# Substitutions in a minibinder against a HicB-like antitoxin protein

The target was a HicB-like antitoxin domain-containing protein from Nitrososphaera viennensis, with the sequence: MALYNFTIKIEYEDGWYSVQCAELPGAVSQGKTLDEAMANIKEAIEGYIEAFPQEFQKVRSKVQVKNKVLEQKTVIEISSA

The starting design was a 74-residue minibinder: NEVEVNEEGLRRFLARRAKFMARLVLSGHEKGVKKLKSRLRSAFRSEGLSEEEVEEIMKEFERLLEEELKKALQ

In silico complex, binder last:
């Protein structure tokens, strides 16, 4: 079993989160909450890989988690230094 | 050489996206619907599909979306 760490571009506008996978641009989705949008983009990525398996193979080594260490970036708002 | 598409996988992908899109339509999120369709078109073009192939896929997607909306209104 292999783990893959995809980059998700997130926009918030008009009360909705719009999400897109940077490595697989056809994997796009939306959600009313960030949690929903992230769940929905996971489903979209899985479906996109089924539709375009060679596009996934092109990025596979770049996104594959290789040493059981998953690195994640997060955004934190800090009001003051 | 050319973009290789898993036909069954594409059909399932489009069906899932259509079901999801129908929920957006029924919730009144018209801007989100337009945005998703535009992004799907752009993505298919970037995969190297011809304009004819993109239109064929989007036509099938619209058909599936219409079917999902009819189900919801029954």
């Amino acid at each position: 079993m292999a783990l893959y760490n995809f980059t998700i571009k997130i926009e918030y506008e008009d009360g909705w989160y719009s999400v897109q996978c940077a490595e697989l641009p056809g994997a796009v989705s939306q959600g009313k909450t960030l949690d929903e949008a992230m769940a929905n983009i996971k489903e979209a990525i899985e479906g996109y890989i089924e539709a375009f398996p060679q596009e996934f193979q092109k990025v596979r080594s770049k996104v594959q988690v290789k040493n059981k260490v998953l690195e994640q970036k997060t955004v934190i708002e800090i009001s003051s230094a | 050489n050319e973009v290789e598409v898993n036909e069954e996988g594409l059909r399932r992908f489009l069906a899932r996206r259509a079901k999801f899109m129908a929920r957006l339509v029924l919730s009144g999120h018209e801007k989100g619907v337009k945005k998703l369709k535009s992004r799907l078109r752009s993505a298919f073009r970037s995969e190297g599909l011809s304009e004819e192939e993109v239109e064929e896929i989007m036509k099938e997607f619209e058909r599936l979306l219409e079917e999902e909306l009819k189900k919801a209104l029954q």

The site spanned the target's strands, including Trp16, Val28, Ser29 and Gln30, and a helical stretch leading through Tyr48, Glu50 and Ala51 to the loop residue Phe52. The binder met it with its N-terminal loop, its first two helices and the loops following them. All structures and binding outcomes here were predicted by computation, and none was measured experimentally. Each trial altered the best design so far, called the incumbent, and was compared with it.

1. The substitutions N6K and L24V were computed to be unfavorable. In the binder's N-terminal loop, Asn6 had formed a backbone hydrogen bond with target Ala51 and rested against Pro53, whereas lysine only grazed Ala51. In helix 1, the shorter Val24 gave up the leucine's contact with target Trp16. Either change could have been responsible, and neither was kept.

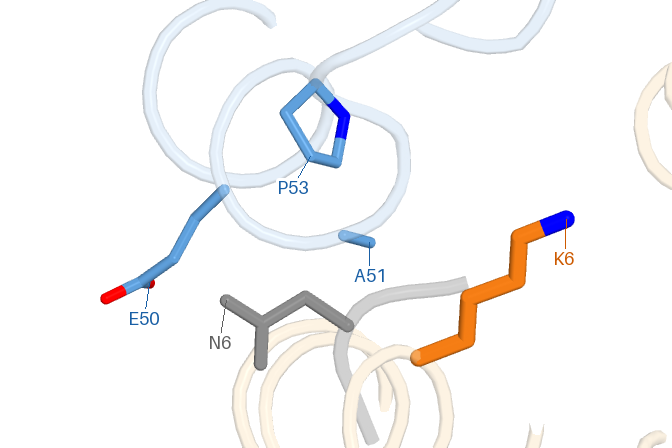
N6K is shown near target Glu50, Ala51 and Pro53, with the old side chain gray, the new one orange and target residues blue. Each close-up shows one of several predicted models, with close polar atoms joined by dashes; the text goes by what most predictions agree on, which may be fewer bonds.

2. E47S, in helix 2, was predicted to be tolerated, without advantage. Serine preserved the hydrogen bond to target Tyr48 but gave up packing against Tyr48 and Glu55. It also removed a negative charge from beside Glu55, which may have offset the lost packing. The incumbent kept Glu47.

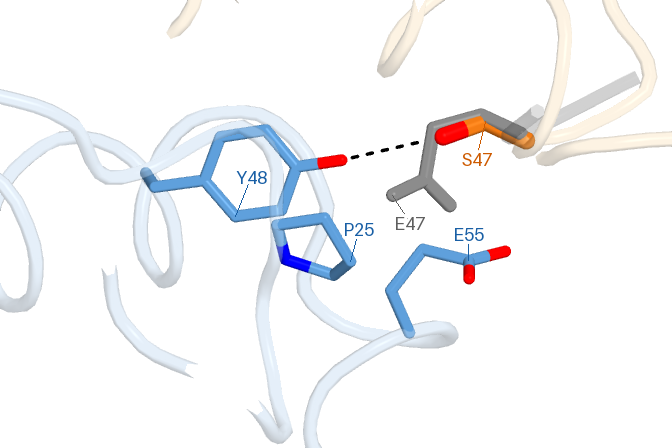
E47S is shown with target Pro25, Tyr48 and Glu55.

3. Together, V3L and R17S gave a predicted loss. Binder Val3 had lain against target Phe52, while leucine only brushed Glu55. In helix 1, Arg17 had donated a hydrogen bond to target Ser29; serine, probably too short to reach, made no lasting contact. Binder Gly32 and Leu36 also lost their hold on target Gln30. The pair was discarded.

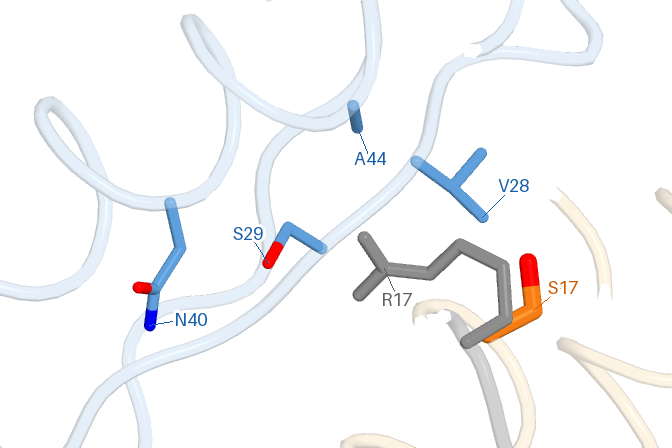
R17S is shown with target Val28, Ser29, Asn40 and Ala44.

4. V5E with R17T was predicted to be severely damaging, and was rejected. The binder could no longer be placed reliably, so the new contacts were unknown. The substitutions put a charge where binder Val5 had covered target Phe52, and shortened the arginine that had reached target Ser29. Either might have unsettled the interface.

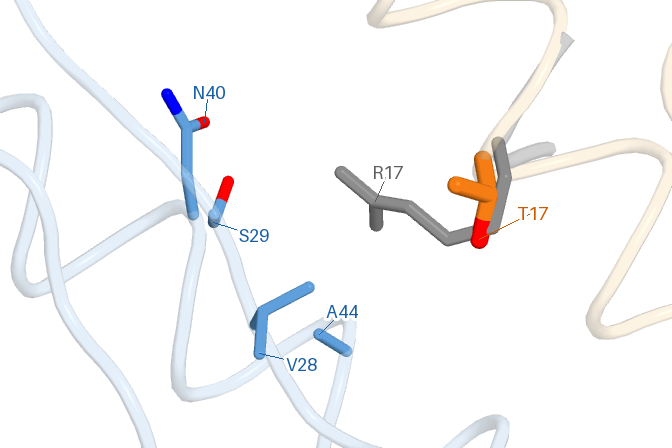
R17T is shown with target Val28, Ser29, Asn40 and Ala44.

5. For N6I with G9Y, the predicted effect was negative. Tyr9, in helix 1, lay against target Glu50 and Ala51, which glycine had scarcely reached, but Ile6 lacked the backbone hydrogen bond to Ala51. Binder Glu4 and Val5 also came away from target Gln54 and Phe52, suggesting a displaced N-terminal loop. The incumbent stood.

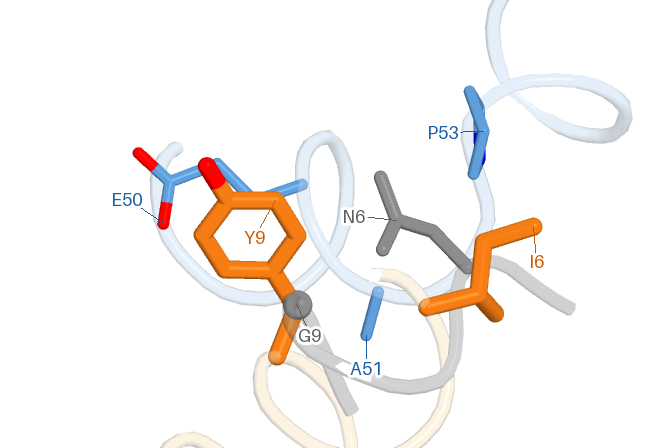
N6I and G9Y are shown with target Glu50, Ala51 and Pro53.

6. L36E and R39I, both in helix 2, produced a predicted gain. Binder Glu36 kept the leucine's contact with target Val28 and replaced packing around Ser29 and Gln30 with a hydrogen bond to Gln30. Ile39 surrendered the arginine's salt bridge with target Glu11 but stayed against Val28, a natural partner for a branched hydrocarbon. Their contributions could not be separated, and both entered the new incumbent.

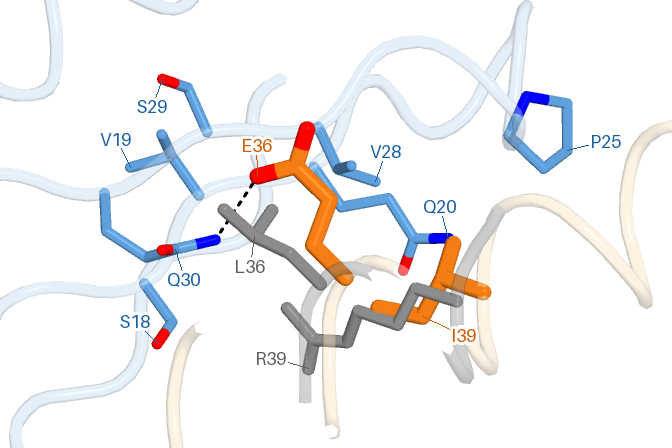
R39I and L36E are shown with target residues including Val28, Ser29 and Gln30.

7. The predicted effect of R12N with G32L was neutral. In helix 1, Asn12 could not maintain the arginine's salt bridge with target Glu50. In helix 2, Leu32 reached target Trp16, which glycine had not, while binder Lys31 lost its salt bridge with target Asp14. Gains and losses may have cancelled, and the incumbent remained.

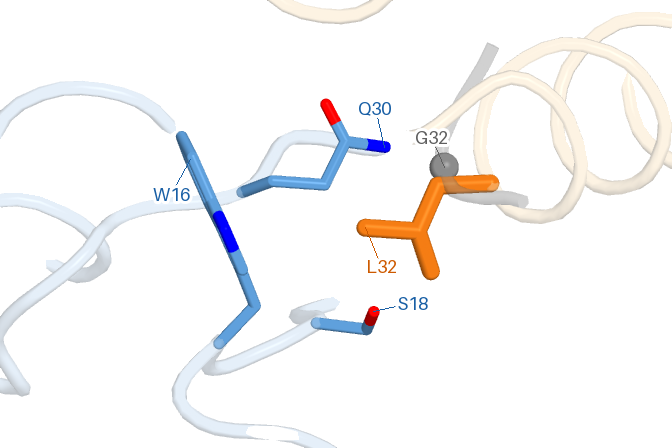
G32L is shown with target Trp16, Ser18 and Gln30.

8. V3W was computed to be unfavorable and was not retained. By this stage binder Val3 had no persistent contact with the target, and tryptophan added one with Phe52. Aromatic rings often associate well, so the contacts did not explain the result.

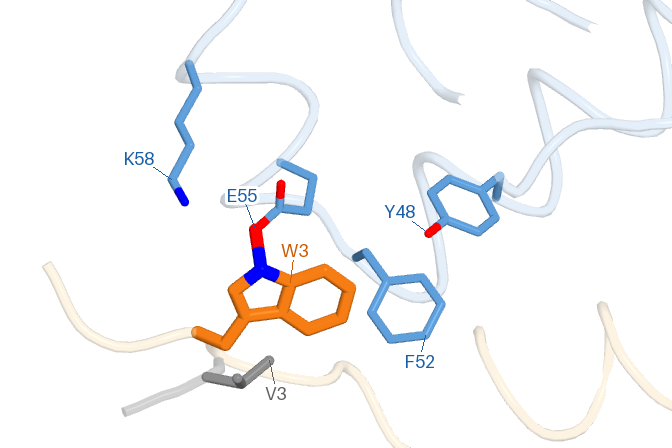
V3W is shown with target Tyr48, Phe52, Glu55 and Lys58.

9. E36W left predicted binding essentially unchanged. The tryptophan still lay against target Val28, and a hydrogen bond to that residue's backbone replaced the one to Gln30. This helix 2 position evidently had room for very different side chains. The binder kept Glu36.

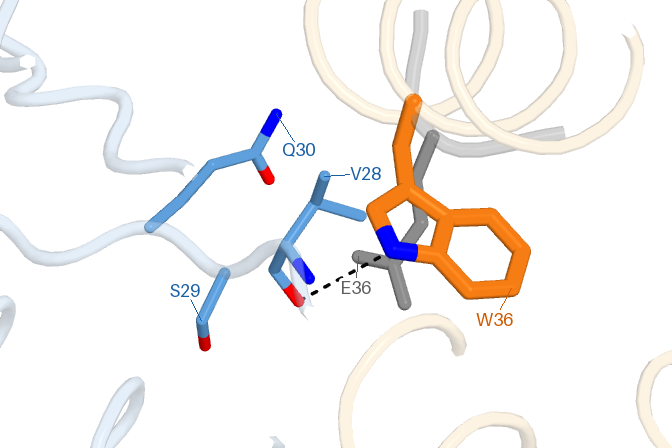
E36W is shown with target Val28, Ser29 and Gln30.

10. E47W brought a large predicted loss and was discarded. Like the glutamate, tryptophan contacted target Tyr48, Phe52 and Glu55, but it hydrogen-bonded to Glu55 instead of Tyr48. Since serine had kept the Tyr48 bond and been tolerated, the loss of that bond or the bulk of the indole was a plausible cause.

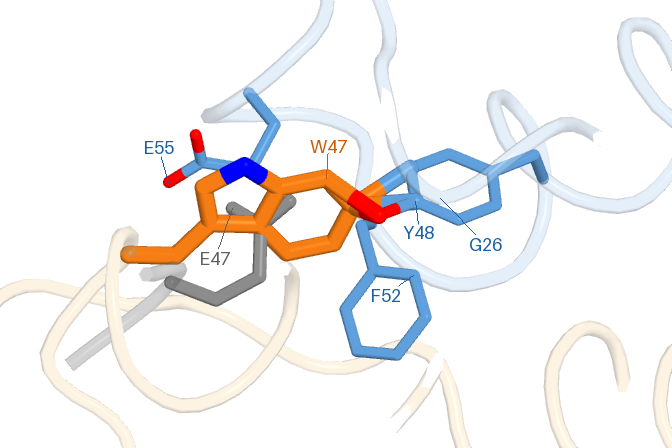
E47W is shown with target Gly26, Tyr48, Phe52 and Glu55.

11. H29N, in the loop between helices 1 and 2, was predicted to be damaging. Both side chains lay against target Trp16, so the contacts gave no clear reason. Perhaps the histidine ring suited the indole better than a small amide did. His29 was retained.

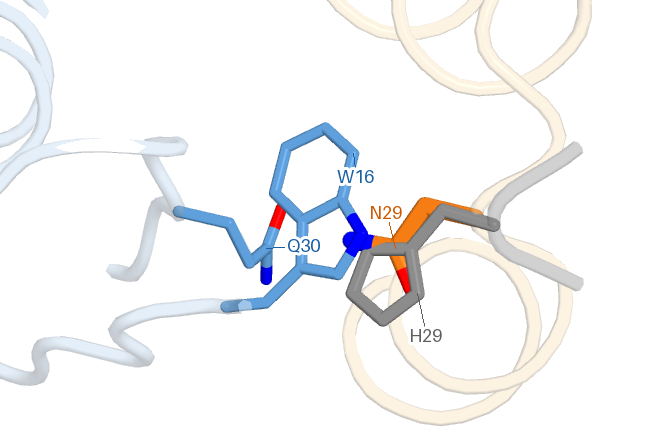
H29N is shown with target Trp16 and Gln30.

12. F20N, in helix 1, was predicted to be advantageous. Phenylalanine had pressed against target Gln30 and Asn40, whereas asparagine only skimmed Ser29, Asn40 and Glu43. Meanwhile, binder Arg17 gained contact with target Ala44, and binder Leu24 with Gln30. Removing a bulky ring from this polar patch may have let its neighbors settle closer. The variant became the incumbent.

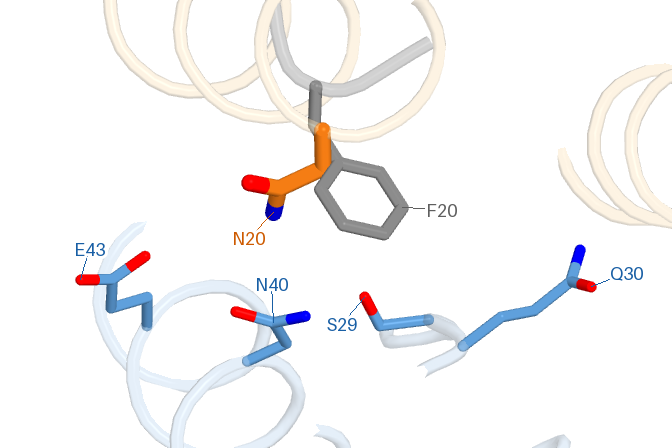
F20N is shown with target Ser29, Gln30, Asn40 and Glu43.

13. G9A with L24Y was computed to be favorable. Ala9 placed a methyl group against target Glu50 and Ala51, and alanine generally stabilizes a helix relative to glycine. Tyr24 kept the leucine's contacts with target Trp16 and Gln30 and added a hydrogen bond to the Gln30 backbone. Either or both may have helped, and both were carried forward.

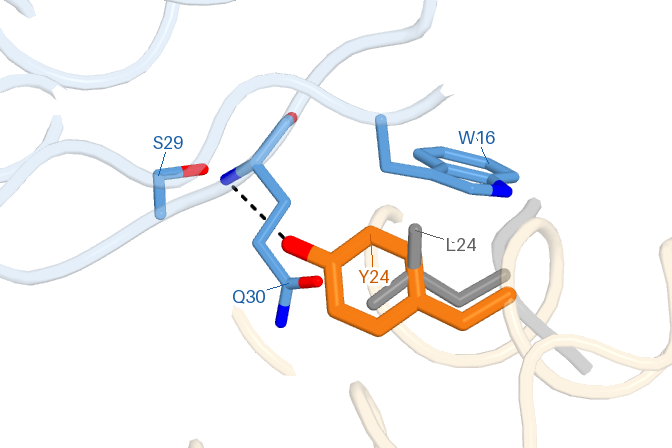
L24Y is shown with target Trp16, Ser29 and Gln30.

14. On this incumbent, H29N gave a predicted loss. Histidine had rested on target Trp16 and hydrogen-bonded to Gln30, while asparagine made only glancing contact with Asp14 and Trp16. Binder Tyr24 and Gly32 also lost their hydrogen bonds to Gln30, although others formed nearby. The ring seemed to help organize this region, and it stayed.

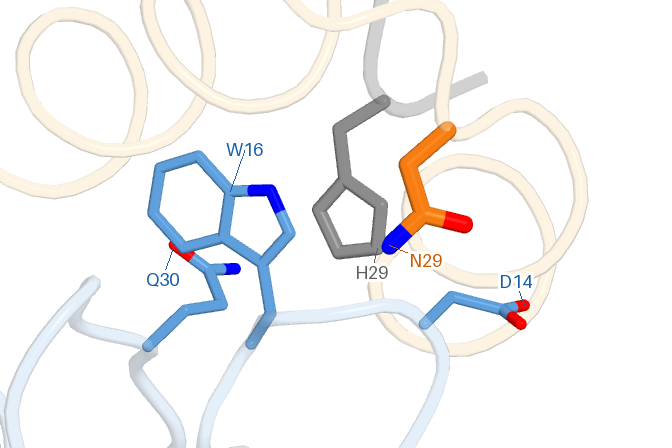
H29N is shown with target Asp14, Trp16 and Gln30.

15. V5I was predicted to be tolerated but offered no gain. Isoleucine covered target Phe52 as valine had, consistent with either branched hydrophobic side chain suiting this loop position. The incumbent kept Val5.

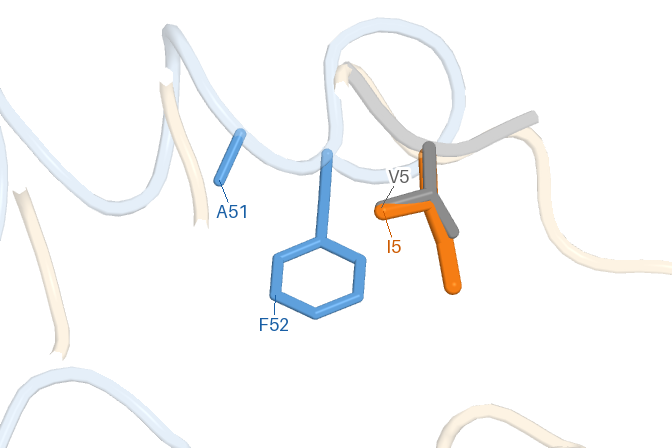
V5I is shown with target Ala51 and Phe52.

16. Combining V5I with E30Y was computed to be neutral, and neither was adopted. Ile5 again met target Phe52. Binder position 30, in helix 2, did not consistently engage the target as glutamate or as tyrosine, which probably explained its indifference.

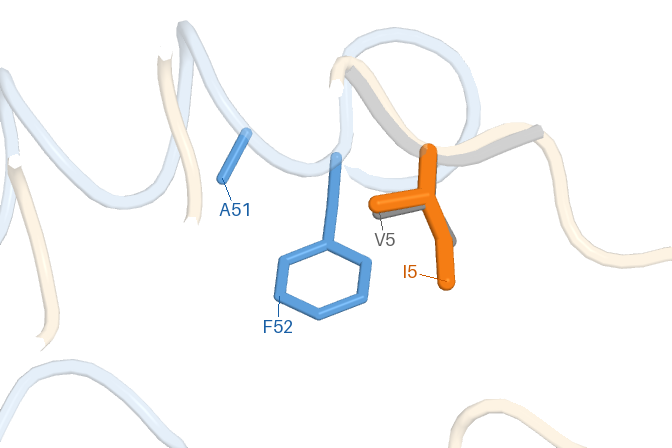
V5I is shown beside target Ala51 and Phe52.

17. K70A made no appreciable difference to predicted binding. The position lay in helix 3, away from the interface, and neither lysine nor alanine formed a lasting contact with the target. The incumbent was unchanged.

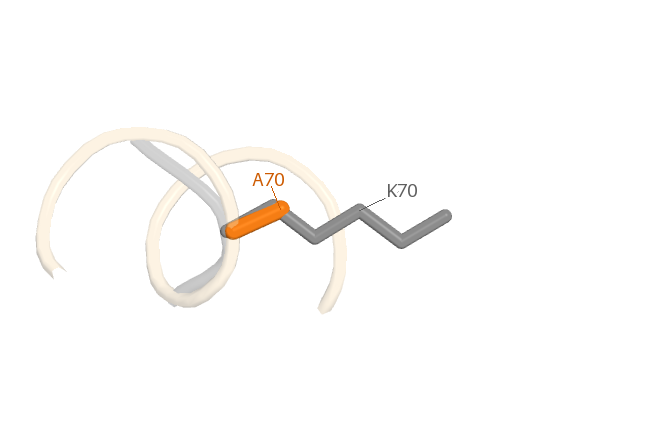
K70A is shown, with no target residue near enough to draw.

18. For L10Y with H29N, the predicted effect was strongly negative. Tyr10, in helix 1, touched target Ala51 and Phe52 as leucine had. Asn29 kept the hydrogen bond to target Gln30 but left Trp16. The loss exceeded that from H29N alone, suggesting that the larger, more polar tyrosine also fitted poorly. Both were rejected.

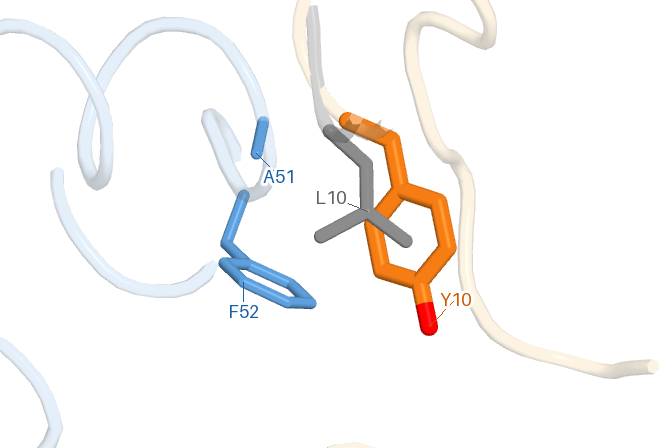
L10Y is shown with target Ala51 and Phe52.

19. E4V with E36T was predicted to be tolerated, with no net benefit. In the N-terminal loop, Val4 stayed against target Gln54 without the glutamate's hydrogen bond. Binder Thr36 only brushed target Val28 and Gln30. New hydrogen bonds from binder Arg17 and Asn20 to target Val28 and Ser29 may have compensated. The incumbent stood.

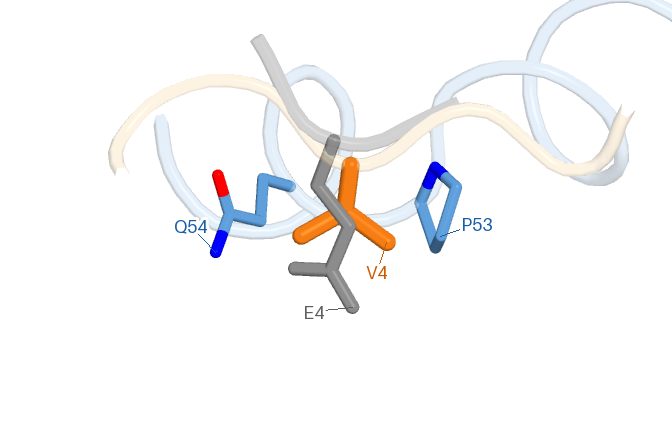
E4V is shown with target Pro53 and Gln54.

The best design was the one from trial 13, carrying G9A, F20N, L24Y, L36E and R39I. It showed a large predicted gain over the start, and its interface was modelled with confidence. Its sequence was: NEVEVNEEALRRFLARRAKNMARYVLSGHEKGVKKEKSILRSAFRSEGLSEEEVEEIMKEFERLLEEELKKALQ

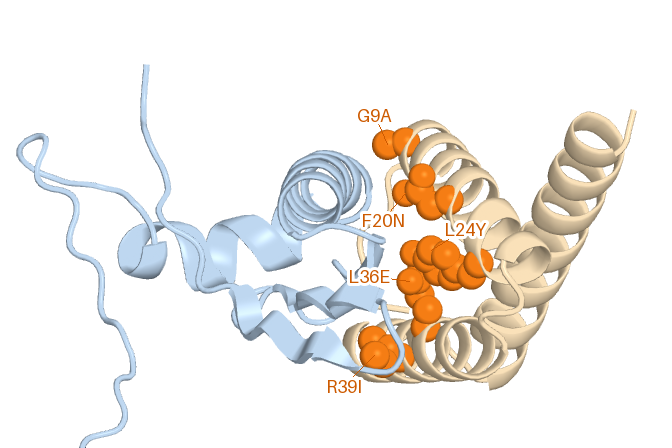
The final complex is shown with the target pale blue, the binder pale orange and the side chains that differ from the start as orange spheres.

Taken together, the predictions favored a binder that covered two patches of this target. Around target Ala51 and Phe52, they favored valine or isoleucine at binder position 5, with Leu10, Phe13 and Phe44 completing a hydrophobic surface and Asn6 supplying a backbone hydrogen bond. Position 47 suited glutamate or serine, each hydrogen-bonded to target Tyr48. Around target Trp16 and Gln30, they favored histidine at binder position 29 and a small polar residue rather than phenylalanine at 20. Tyr24 and Ala9 were favored as a pair, as were Ile39 and Glu36 over target Val28, although position 36 was permissive. Between the patches, binder Arg12, Arg16 and Arg17 formed salt bridges with target Glu50 and Glu43.

The predictions disfavored tryptophan at binder positions 3 and 47 and asparagine at 29. Less certainly, because these were tested only in pairs, they argued against a charge at 5, tyrosine at 10, replacing Asn6 and shortening Arg17. Added contact alone did not ensure better predicted binding.